# Antibody Fv design against YojE

The target is YojE from Bacillales, possibly a single domain of it: MTENDTSEELLQAYLNIWNNRSVQHEHQQGKKGILSELVRRELLDENAHPRVRKSVYEKFYYSMKRLAESDLSSDKIHALTTVYLSEMEQLT

The starting Fv, numbered sequentially along each of VH and VL, is: VH: QVQLVQSGAEVKKPGASVKVSCKASGYTFTDLYMNWVRQATGQGLEWMGWIYPGKGLTGYAQKFQGRVTMTRNTSISTAYMELSSLRSEDTAVYYCAREMDTPFSNAMDYWGQGTTVTVSS VL: QSVLTQPPSVSAAPGQKVTISCSGSSSNIGSRGVSWYQQLPGTAPKLLIYDNSLRPSGIPDRFSGSKSGTSATLGITGLQTGDEADYYCGTRDTSGELHRVFGGGTKLTVL

Backbone model:
């Protein structure tokens, strides 16, 4: 499997952990770096209103919980955890 | 299947209050923000505020501060919007609309059918 | 009045394409993703586009969105008479605690 194929698989796995709470989403394309960007947006709590925005540490906790409770394979859980840790290191 | 079903039309006199309900089904009600948006006849969409049903936290548009109260009953997956001191310019269709669950910049992906509120003497 | 500016109306013939513009500022379109809603007569708004260019499931690819600077554009190709509707852009404004804001709406006529 090529690096681009693996990156798109991981992006799709990431997006799939959101399906448990919402309607299906169509993603037209996987771009290099988009997974890191999405994880960063999540950790910064960008969709939340500022008065109730969670800290990056709180978001990381809930993200790990969502990941642990997901249907993803162990390999995908591990790979996504690595992306979250990388983004946390940059944000803290 | 996500569905938002609102209470029926209301006719009110100036100075009264109205409380519109929005019953959610097909998803975990406590997980996603609910917005209230109104639209006067022949006019555009006007955002009123949000409620986060899991914690009951709210934020209101400045125009409605002091007149609007948004609440919920989590045991029946229902959100409420109450608008007091009604005026004729409050005549509108009132919508509930949930926020989508997405890491992208979100939007309102499911809307209730709307509740017509008419304020007349 | 509306925070975001849209033309009041646009029109084109069946099978053609139109674009609908949405103009904002650095505190809204310049900082946050844009959504587009279709409102058919007598119905609730329906989400067409979110985060500038993404389509929810079930929205055909003849609907497209883009953003440049503080302006956004909805594109509709292969116009059908069923596309006659009001179209609203929306986003969030960072100067107002990310409160949601809308354009004034654009009436599309297919003639």
């Amino acid at each position: 499997m090529t690096e681009n194929d693996t990156s798109e698989e991981l992006l799709q796995a990431y997006l799939n952990i959101w399906n448990n709470r919402s309607v299906q989403h169509e993603h037209q394309q996987g771009k290099k770096g988009i997974l890191s960007e999405l994880v960063r947006r999540e950790l910064l709590d960008e969709n939340a209103h500022p008065r109730v925005r969670k800290s990056v540490y709180e978001k990381f906790y809930y993200s790990m919980k969502r990941l642990a409770e997901s249907d993803l394979s162990s390999d995908k859980i591990h790979a996504l955890t690595t992306v979250y840790l990388s983004e946390m290191e940059q944000l803290t | 299947q996500v569905q938002l079903v609102q209470s029926g039309a209301e006719v009110k006199k100036p100075g009264a209050s109205v409380k519109v309900s929005c019953k959610a089904s097909g998803y975990t009600f406590t997980d996603l923000y609910m917005n209230w948006v109104r639209q006067a006849t022949g006019q555009g969409l006007e955002w009123m505020g949000w409620i986060y049903p899991g914690k009951g936290l709210t934020g209101y548009a400045q125009k409605f501060q002091g007149r609007v109260t948004m609440t919920r009953n989590t045991s029946i997956s229902t959100a409420y919007m109450e608008l007091s001191s009604l005026r004729s310019e409050d005549t509108a269709v009132y919508y509930c609309a949930r926020e989508m669950d997405t890491p992208f910049s979100n939007a309102m992906d499911y809307w209730g059918q709307g509740t017509t509120v008419t304020v007349s003497s | 009045q509306s925070v975001l500016t849209q033309p009041p109306s646009v029109s084109a013939a069946p099978g053609q394409k139109v674009t609908i513009s949405c103009s904002g500022s650095s505190s809204n379109i310049g900082s946050r993703g844009v959504s587009w809603y279709q409102q058919l007569p007598g119905t609730a708004p329906k989400l067409l586009i979110y985060d500038n260019s993404l389509r929810p499931s079930g929205i055909p690819d003849r609907f497209s969105g883009s953003k440049s600077g503080t302006s956004a554009t909805l594109g509709i190709t292969g116009l059908q008479t069923g596309d006659e509707a009001d179209y609203y852009c929306g986003t969030r404004d960072t100067s107002g605690e990310l409160h949601r804001v809308f354009g004034g709406g654009t009436k599309l006529t297919v003639l």

All structures and changes in binding described here are computed rather than measured.

## The CDR-H3 and CDR-L3 loops

Assuming the binder acquires VH threonine 102 to valine, the complex is predicted to be less stable. VH Thr102 makes a backbone hydrogen bond to target Asn47. Valine exchanges its side-chain hydroxyl for a methyl group, but this candidate cannot be placed reliably on the target, so no new contacts explain the loss.

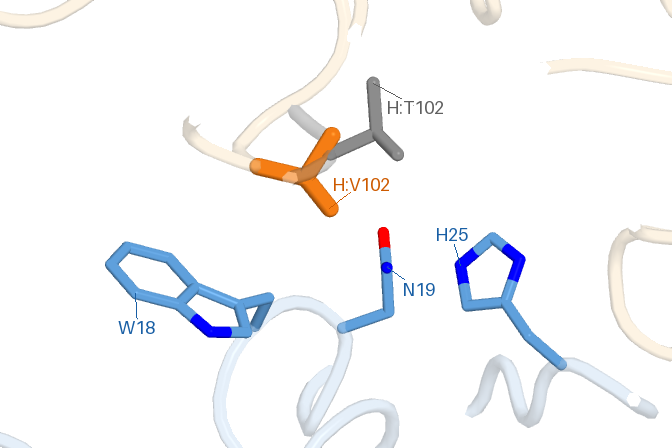
VH threonine 102 to valine near target Trp18, Asn19 and His25, with the old side chain gray, the new one orange and target residues blue. Throughout, dashed lines are the polar contacts of just the one model drawn; some don't hold up in repeat predictions, and the text doesn't count them.

Combining VH glutamate 99 to asparagine, VH threonine 102 to valine and VL arginine 92 to leucine leaves predicted affinity about the same. In a shifted pose, VH Val102 rests against target Trp18, while VH 99, marginal before, has no lasting contact. VL Leu92 contacts target Asn47 without arginine's hydrogen bond, so gains and losses may cancel.

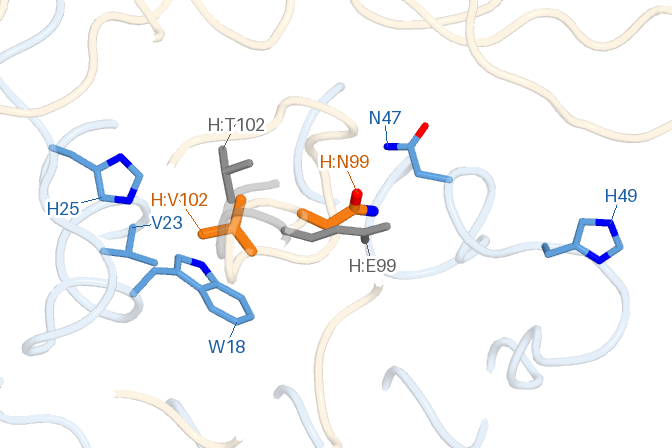
VH threonine 102 to valine and glutamate 99 to asparagine, near target Trp18, Asn47 and His49.

Against the running best, still the starting design, VH proline 103 to asparagine with VL arginine 55 to lysine is predicted to bind far more weakly. VH Pro103 lies against target Tyr14, Trp18 and Leu38, whereas VL Arg55 only grazes target Glu26. Losing the rigid, nonpolar ring is the likelier cause, although no dependable pose emerges to support this.

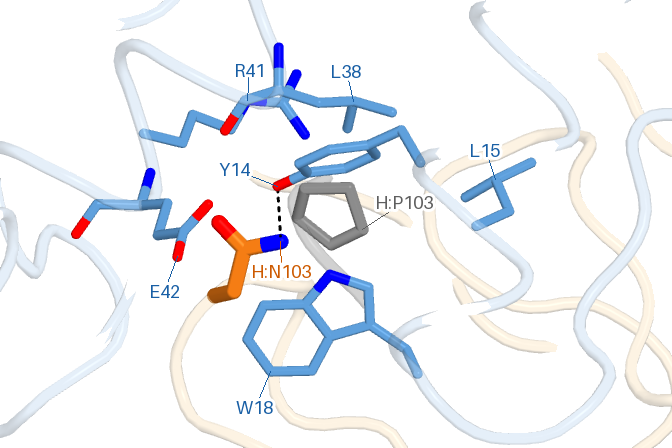
VH proline 103 to asparagine, near target Tyr14, Trp18 and Leu38.

For VL arginine 100 to glutamine, the prediction is a large setback. This CDR-L3 arginine has no persistent target contact, and the candidate's placement is uncertain. Contacts do not explain the result; the arginine may support the binder's own loops.

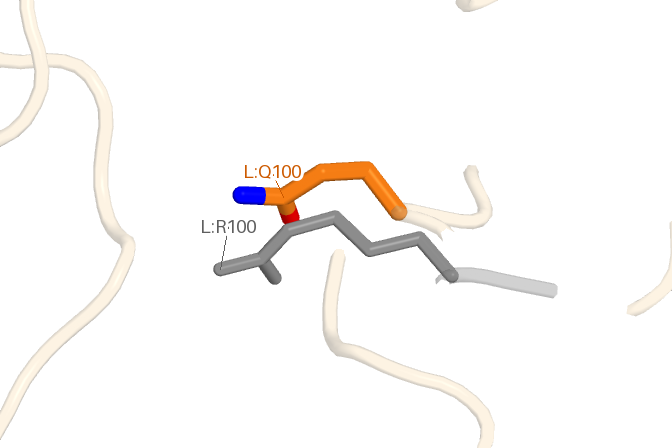
VL arginine 100 to glutamine, with no target residue close enough to draw.

## CDR-L2 and the neighbouring CDR-H3

If the binder acquires VH threonine 102 to valine, VL serine 53 to phenylalanine and VL leucine 54 to phenylalanine, the complex is expected to be about as stable as before. Two scarcely engaged positions now reach the target: VL Phe53 meets its Gln28, and VL Phe54 its Leu15, His25 and Leu38. VH Val102 contacts target Trp18, but the pose shifts and the backbone bonds from VH 102 and 106 to target Asn47 disappear, perhaps offsetting the added packing.

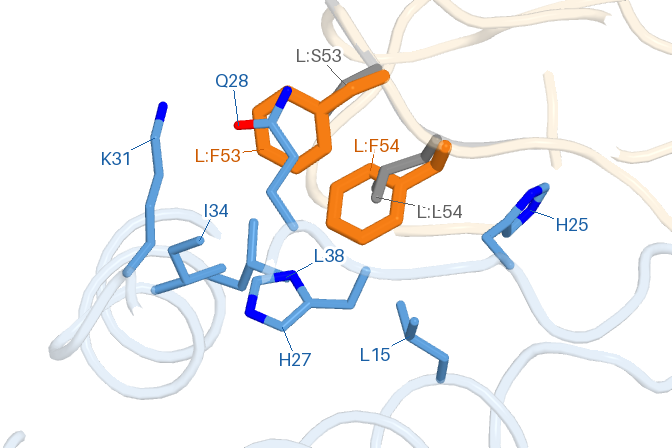
VL leucine 54 and serine 53 to phenylalanine, near target Leu15, His25, Gln28 and Leu38, with the old binder laid onto the new pose.

Changing VL aspartate 51 to tyrosine and VL serine 53 to phenylalanine increases predicted affinity. VL Asp51 forms a salt bridge with target Arg41; in a shifted pose, tyrosine hydrogen-bonds to target Glu37 and Arg41 and lies against Leu38 and Arg41. VL Phe53 reaches target Gln28 and Ile34, which serine does not. Aromatic rings seem to suit this helical face, although neither replacement is isolated. The pair is carried forward.

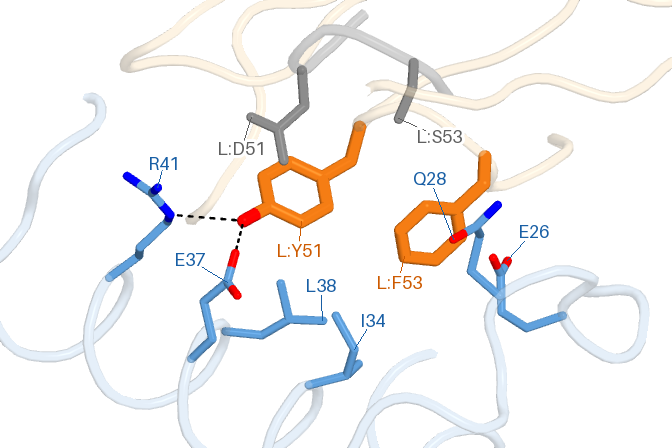
VL aspartate 51 to tyrosine and serine 53 to phenylalanine, near target Gln28, Ile34, Glu37, Leu38 and Arg41.

Relative to this new running best, VL leucine 54 to phenylalanine gives stronger predicted binding. Leucine contacts target Leu15, while the larger ring also reaches Gln28 and Leu38, plausibly covering more nonpolar surface. Nearby, VL Tyr50 gains a hydrogen bond to target His25 and VL Arg55 a salt bridge to target Glu26. The replacement is kept.

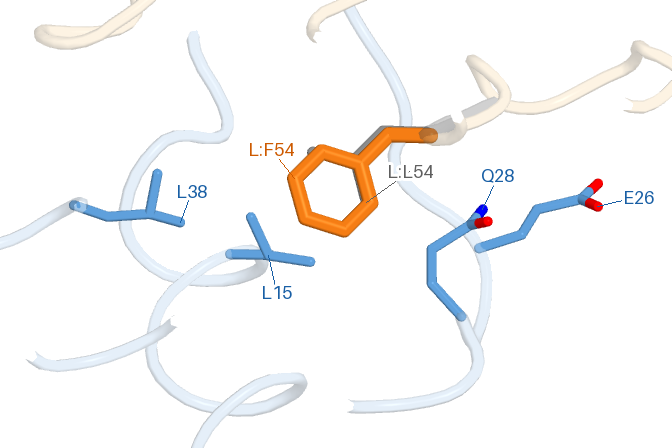
VL leucine 54 to phenylalanine, near target Leu15, Glu26, Gln28 and Leu38.

On this background, VH threonine 102 to valine amounts to a predicted setback. The position loses its backbone bond to target Asn47, and valine only brushes Trp18, Asn20 and Asn47. Although VH Pro103 picks up a bond to that same Asn47, VL Tyr50 lets go of target His25. Valine apparently packs too little to compensate.

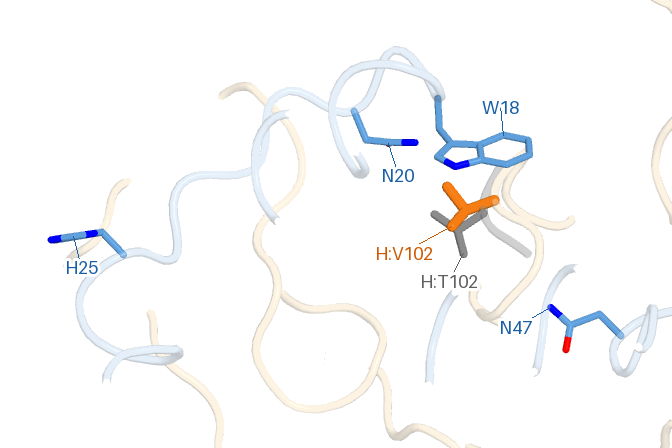
VH threonine 102 to valine, near target Trp18, Asn20, His25 and Asn47.

Assuming the binder acquires VH glutamate 99 to asparagine, VH threonine 102 to valine and VL tyrosine 50 to phenylalanine, the modelled complex is more stable. VH Val102 now both presses against target Trp18 and keeps the backbone bond to Asn47. VL Phe50, a framework residue bordering CDR-L2, lacks the hydroxyl and trades target His25 for nonpolar Val23. VH Asp101 gains a hydrogen bond to target Asn19. VH 99 has no sustained target contact in either form, so any effect of removing its charge is probably indirect. All three replacements join the running best, with no individual credit assignable.

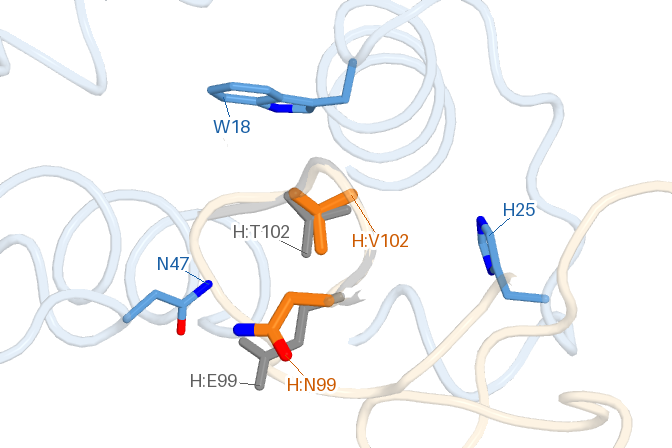
VH threonine 102 to valine and glutamate 99 to asparagine, near target Trp18, His25 and Asn47.

## CDR-L1 and CDR-L3

The replacement of VL serine 31 to threonine does not appreciably alter predicted affinity. Both residues bond to target Arg41 through the backbone, which probably makes the extra methyl group immaterial. Serine stays.

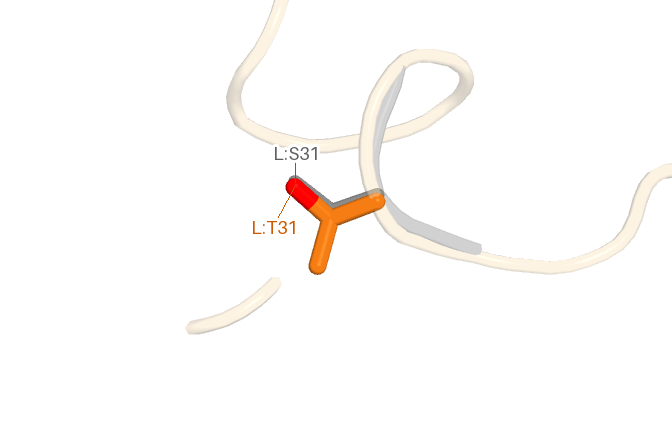
VL serine 31 to threonine, with no target residue near enough to draw.

Compared with the running best, VL glycine 96 to arginine is predicted to be roughly equivalent and is not adopted. Glycine lightly touches target His49 and Pro50, and arginine finds no steady partner despite its length. Neighbouring VL Glu97 exchanges its hydrogen bond to target His49 for contact with Pro50.

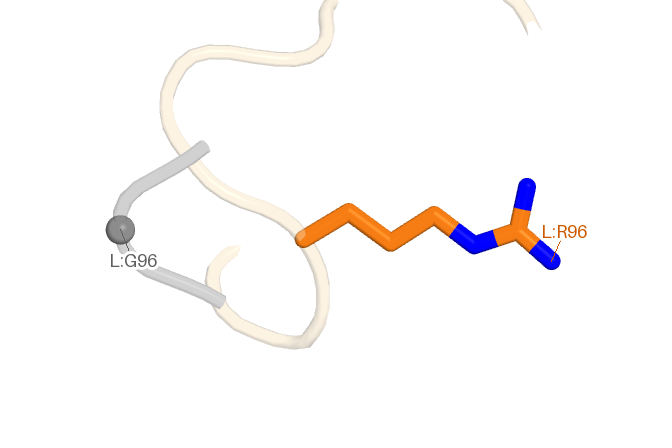
VL glycine 96 to arginine, with the old binder laid onto the new pose and no target residue within drawing range.

## Contacts across VH and VL

Taken together, VH proline 103 to arginine, VH asparagine 106 to glutamine and VL serine 57 to asparagine are a large predicted setback. VH Arg103 retains proline's contacts with target Trp18 and Asn47, but loses Glu42 and brings positive charge near target Lys59 and Arg66. VH Gln106 touches target Asn47 without the former hydrogen bond, while VL 57 keeps its contacts. Repulsion and a disturbed CDR-H3 are plausible causes.

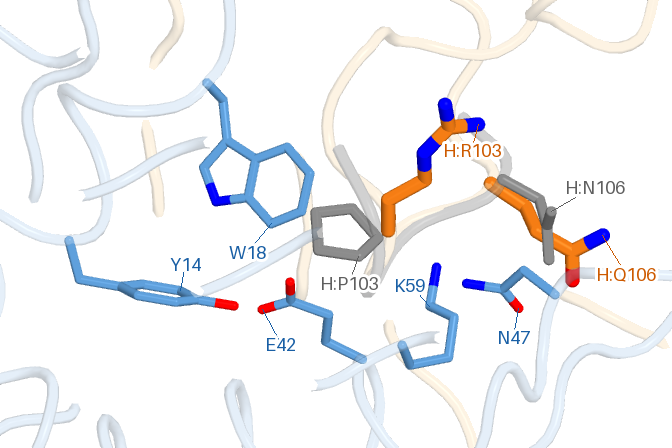
VH proline 103 to arginine and asparagine 106 to glutamine, near target Trp18, Glu42, Asn47 and Lys59.

Should the binder acquire VH tryptophan 50 to glutamine, VH aspartate 109 to tyrosine and VL phenylalanine 54 to asparagine, the complex is expected to be far less stable. Beforehand, VH Trp50 rests on target His49, VH Asp109 forms a salt bridge with target Arg21, and VL Phe54 covers target Leu11, Leu15, His25 and Leu38. The candidate has no trustworthy pose, and the loss of either ring or of the charge could be responsible.

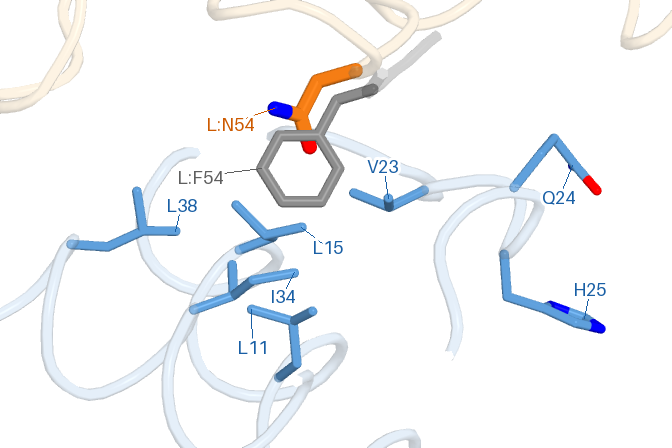
VL phenylalanine 54 to asparagine, near target Leu11, Leu15, His25 and Leu38.

Changing VL serine 57 to phenylalanine leaves computed affinity essentially unaltered. Either residue touches target Ser22 and pairs with it backbone to backbone, an interaction that seems indifferent to side-chain size. Serine is retained.

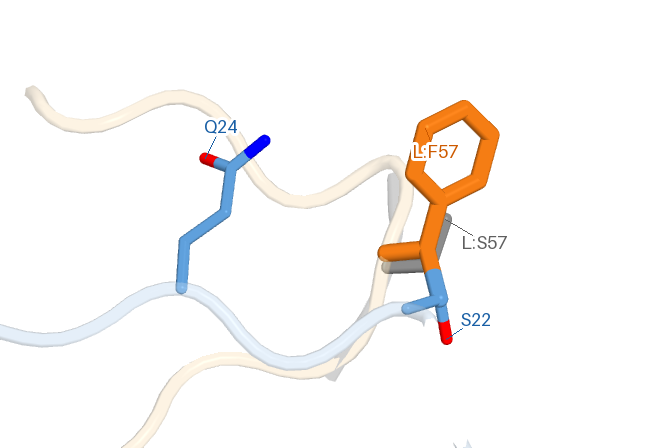
VL serine 57 to phenylalanine, near target Ser22 and Gln24.

## The VL loops around target Arg41 and Glu46

Against the running best, VL arginine 32 to lysine, tyrosine 51 to aspartate and phenylalanine 54 to leucine together give weaker predicted binding. VL Lys32 loses arginine's salt bridge to target Glu46. VL Asp51 regains a salt bridge to target Arg41 but gives up Glu37 and Leu38, and VL Leu54 no longer reaches target Leu11 or Leu38. Reduced coverage of the helices probably contributes.

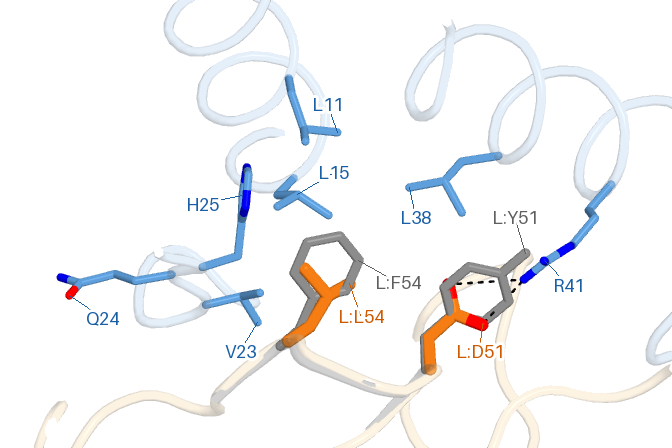
VL phenylalanine 54 to leucine and tyrosine 51 to aspartate, near target Leu11, Leu15, Leu38 and Arg41.

For VL arginine 92 to lysine with VL glutamate 97 to lysine, the prediction is a setback. VL Lys92 preserves the hydrogen bond to the backbone of target Glu46, but VL Lys97 loses glutamate's bond to target His49, and VL Leu98 slips from target Asn47 and Ala48. The charge reversal is the more obvious suspect, though it is not tested alone.

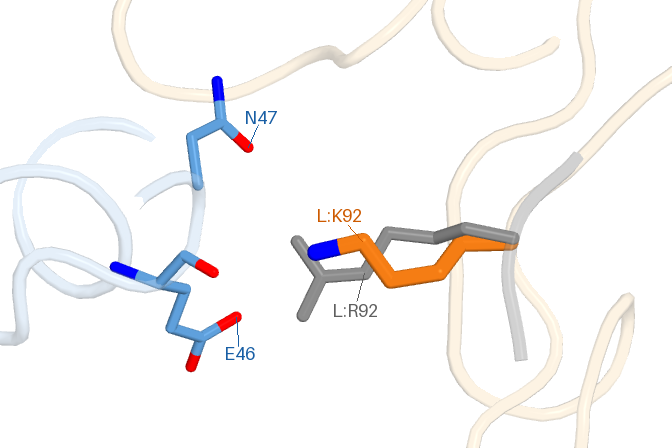
VL arginine 92 to lysine, near target Glu46 and Asn47.

Assuming the binder acquires VL arginine 32 to lysine, tyrosine 51 to aspartate and phenylalanine 53 to serine, the modelled complex is less stable. The salt bridge to target Glu46 again disappears, VL Asp51 holds only target Arg41, and VL Ser53 merely skims target Gln24 where the ring covered Gln29 and Ile34. Keeping VL Phe54 is apparently not enough to offset these losses.

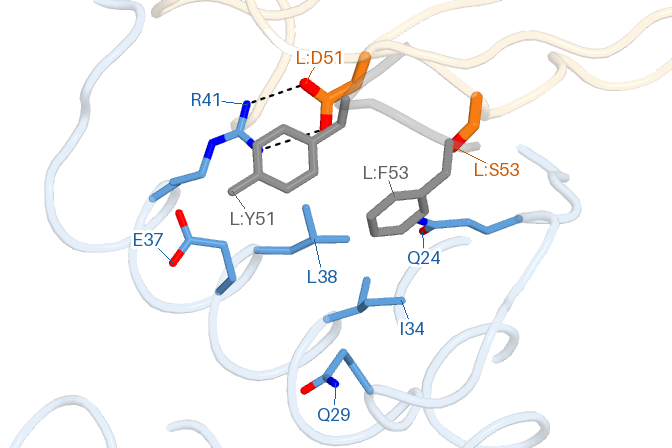
VL tyrosine 51 to aspartate and phenylalanine 53 to serine, near target Gln29, Ile34, Glu37, Leu38 and Arg41.

## The interface as a whole

The overall best design carries VH Asn99 and Val102 with VL Phe50, Tyr51, Phe53 and Phe54. It is predicted to bind far better than the starting Fv, and its interface is modelled with confidence.

Its sequence is: VH: QVQLVQSGAEVKKPGASVKVSCKASGYTFTDLYMNWVRQATGQGLEWMGWIYPGKGLTGYAQKFQGRVTMTRNTSISTAYMELSSLRSEDTAVYYCARNMDVPFSNAMDYWGQGTTVTVSS VL: QSVLTQPPSVSAAPGQKVTISCSGSSSNIGSRGVSWYQQLPGTAPKLLIFYNFFRPSGIPDRFSGSKSGTSATLGITGLQTGDEADYYCGTRDTSGELHRVFGGGTKLTVL

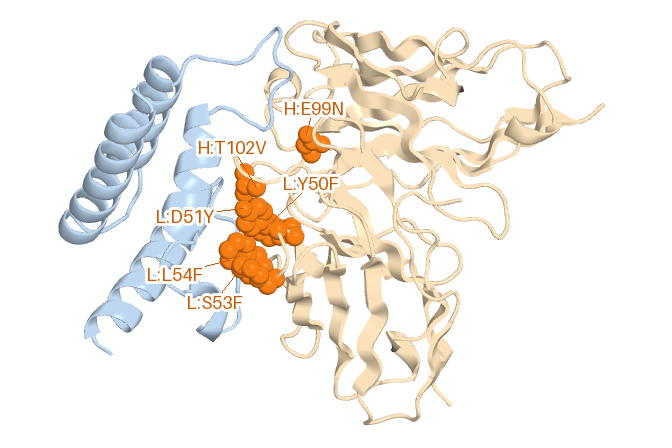
The final complex, with the target pale blue, the binder pale orange and side chains that differ from the start as orange spheres.

The predictions favor an aromatic CDR-L2 against the target's helices. Phenylalanine at VL 54, over target Leu11, Leu15 and Leu38, is the only replacement that helps when made alone. Tyrosine at VL 51, hydrogen-bonding to target Glu37 and Arg41, and phenylalanine at VL 53, against target Ile34, are favored as a pair.

In CDR-H3, the favored arrangement has nonpolar VH Pro103 and Phe104 against the target surface around Trp18 and Leu38, while the loop's backbone and VH Asn106 bond to target Asn47. Valine at VH 102 belongs to a predicted gain only alongside VH Asn99 and VL Phe50, and is unfavorable alone.

The predictions also favor keeping VL Arg100 and, on the less direct evidence of combined replacements, VH Trp50, VH Asp109, VL Arg32 and VL Glu97. The larger side chains tried at VL 31, 57 and 96 bring no expected benefit. The combinations to avoid are those that put polar or positive residues at VH 103, or shrink the CDR-L2 rings to smaller or more polar side chains.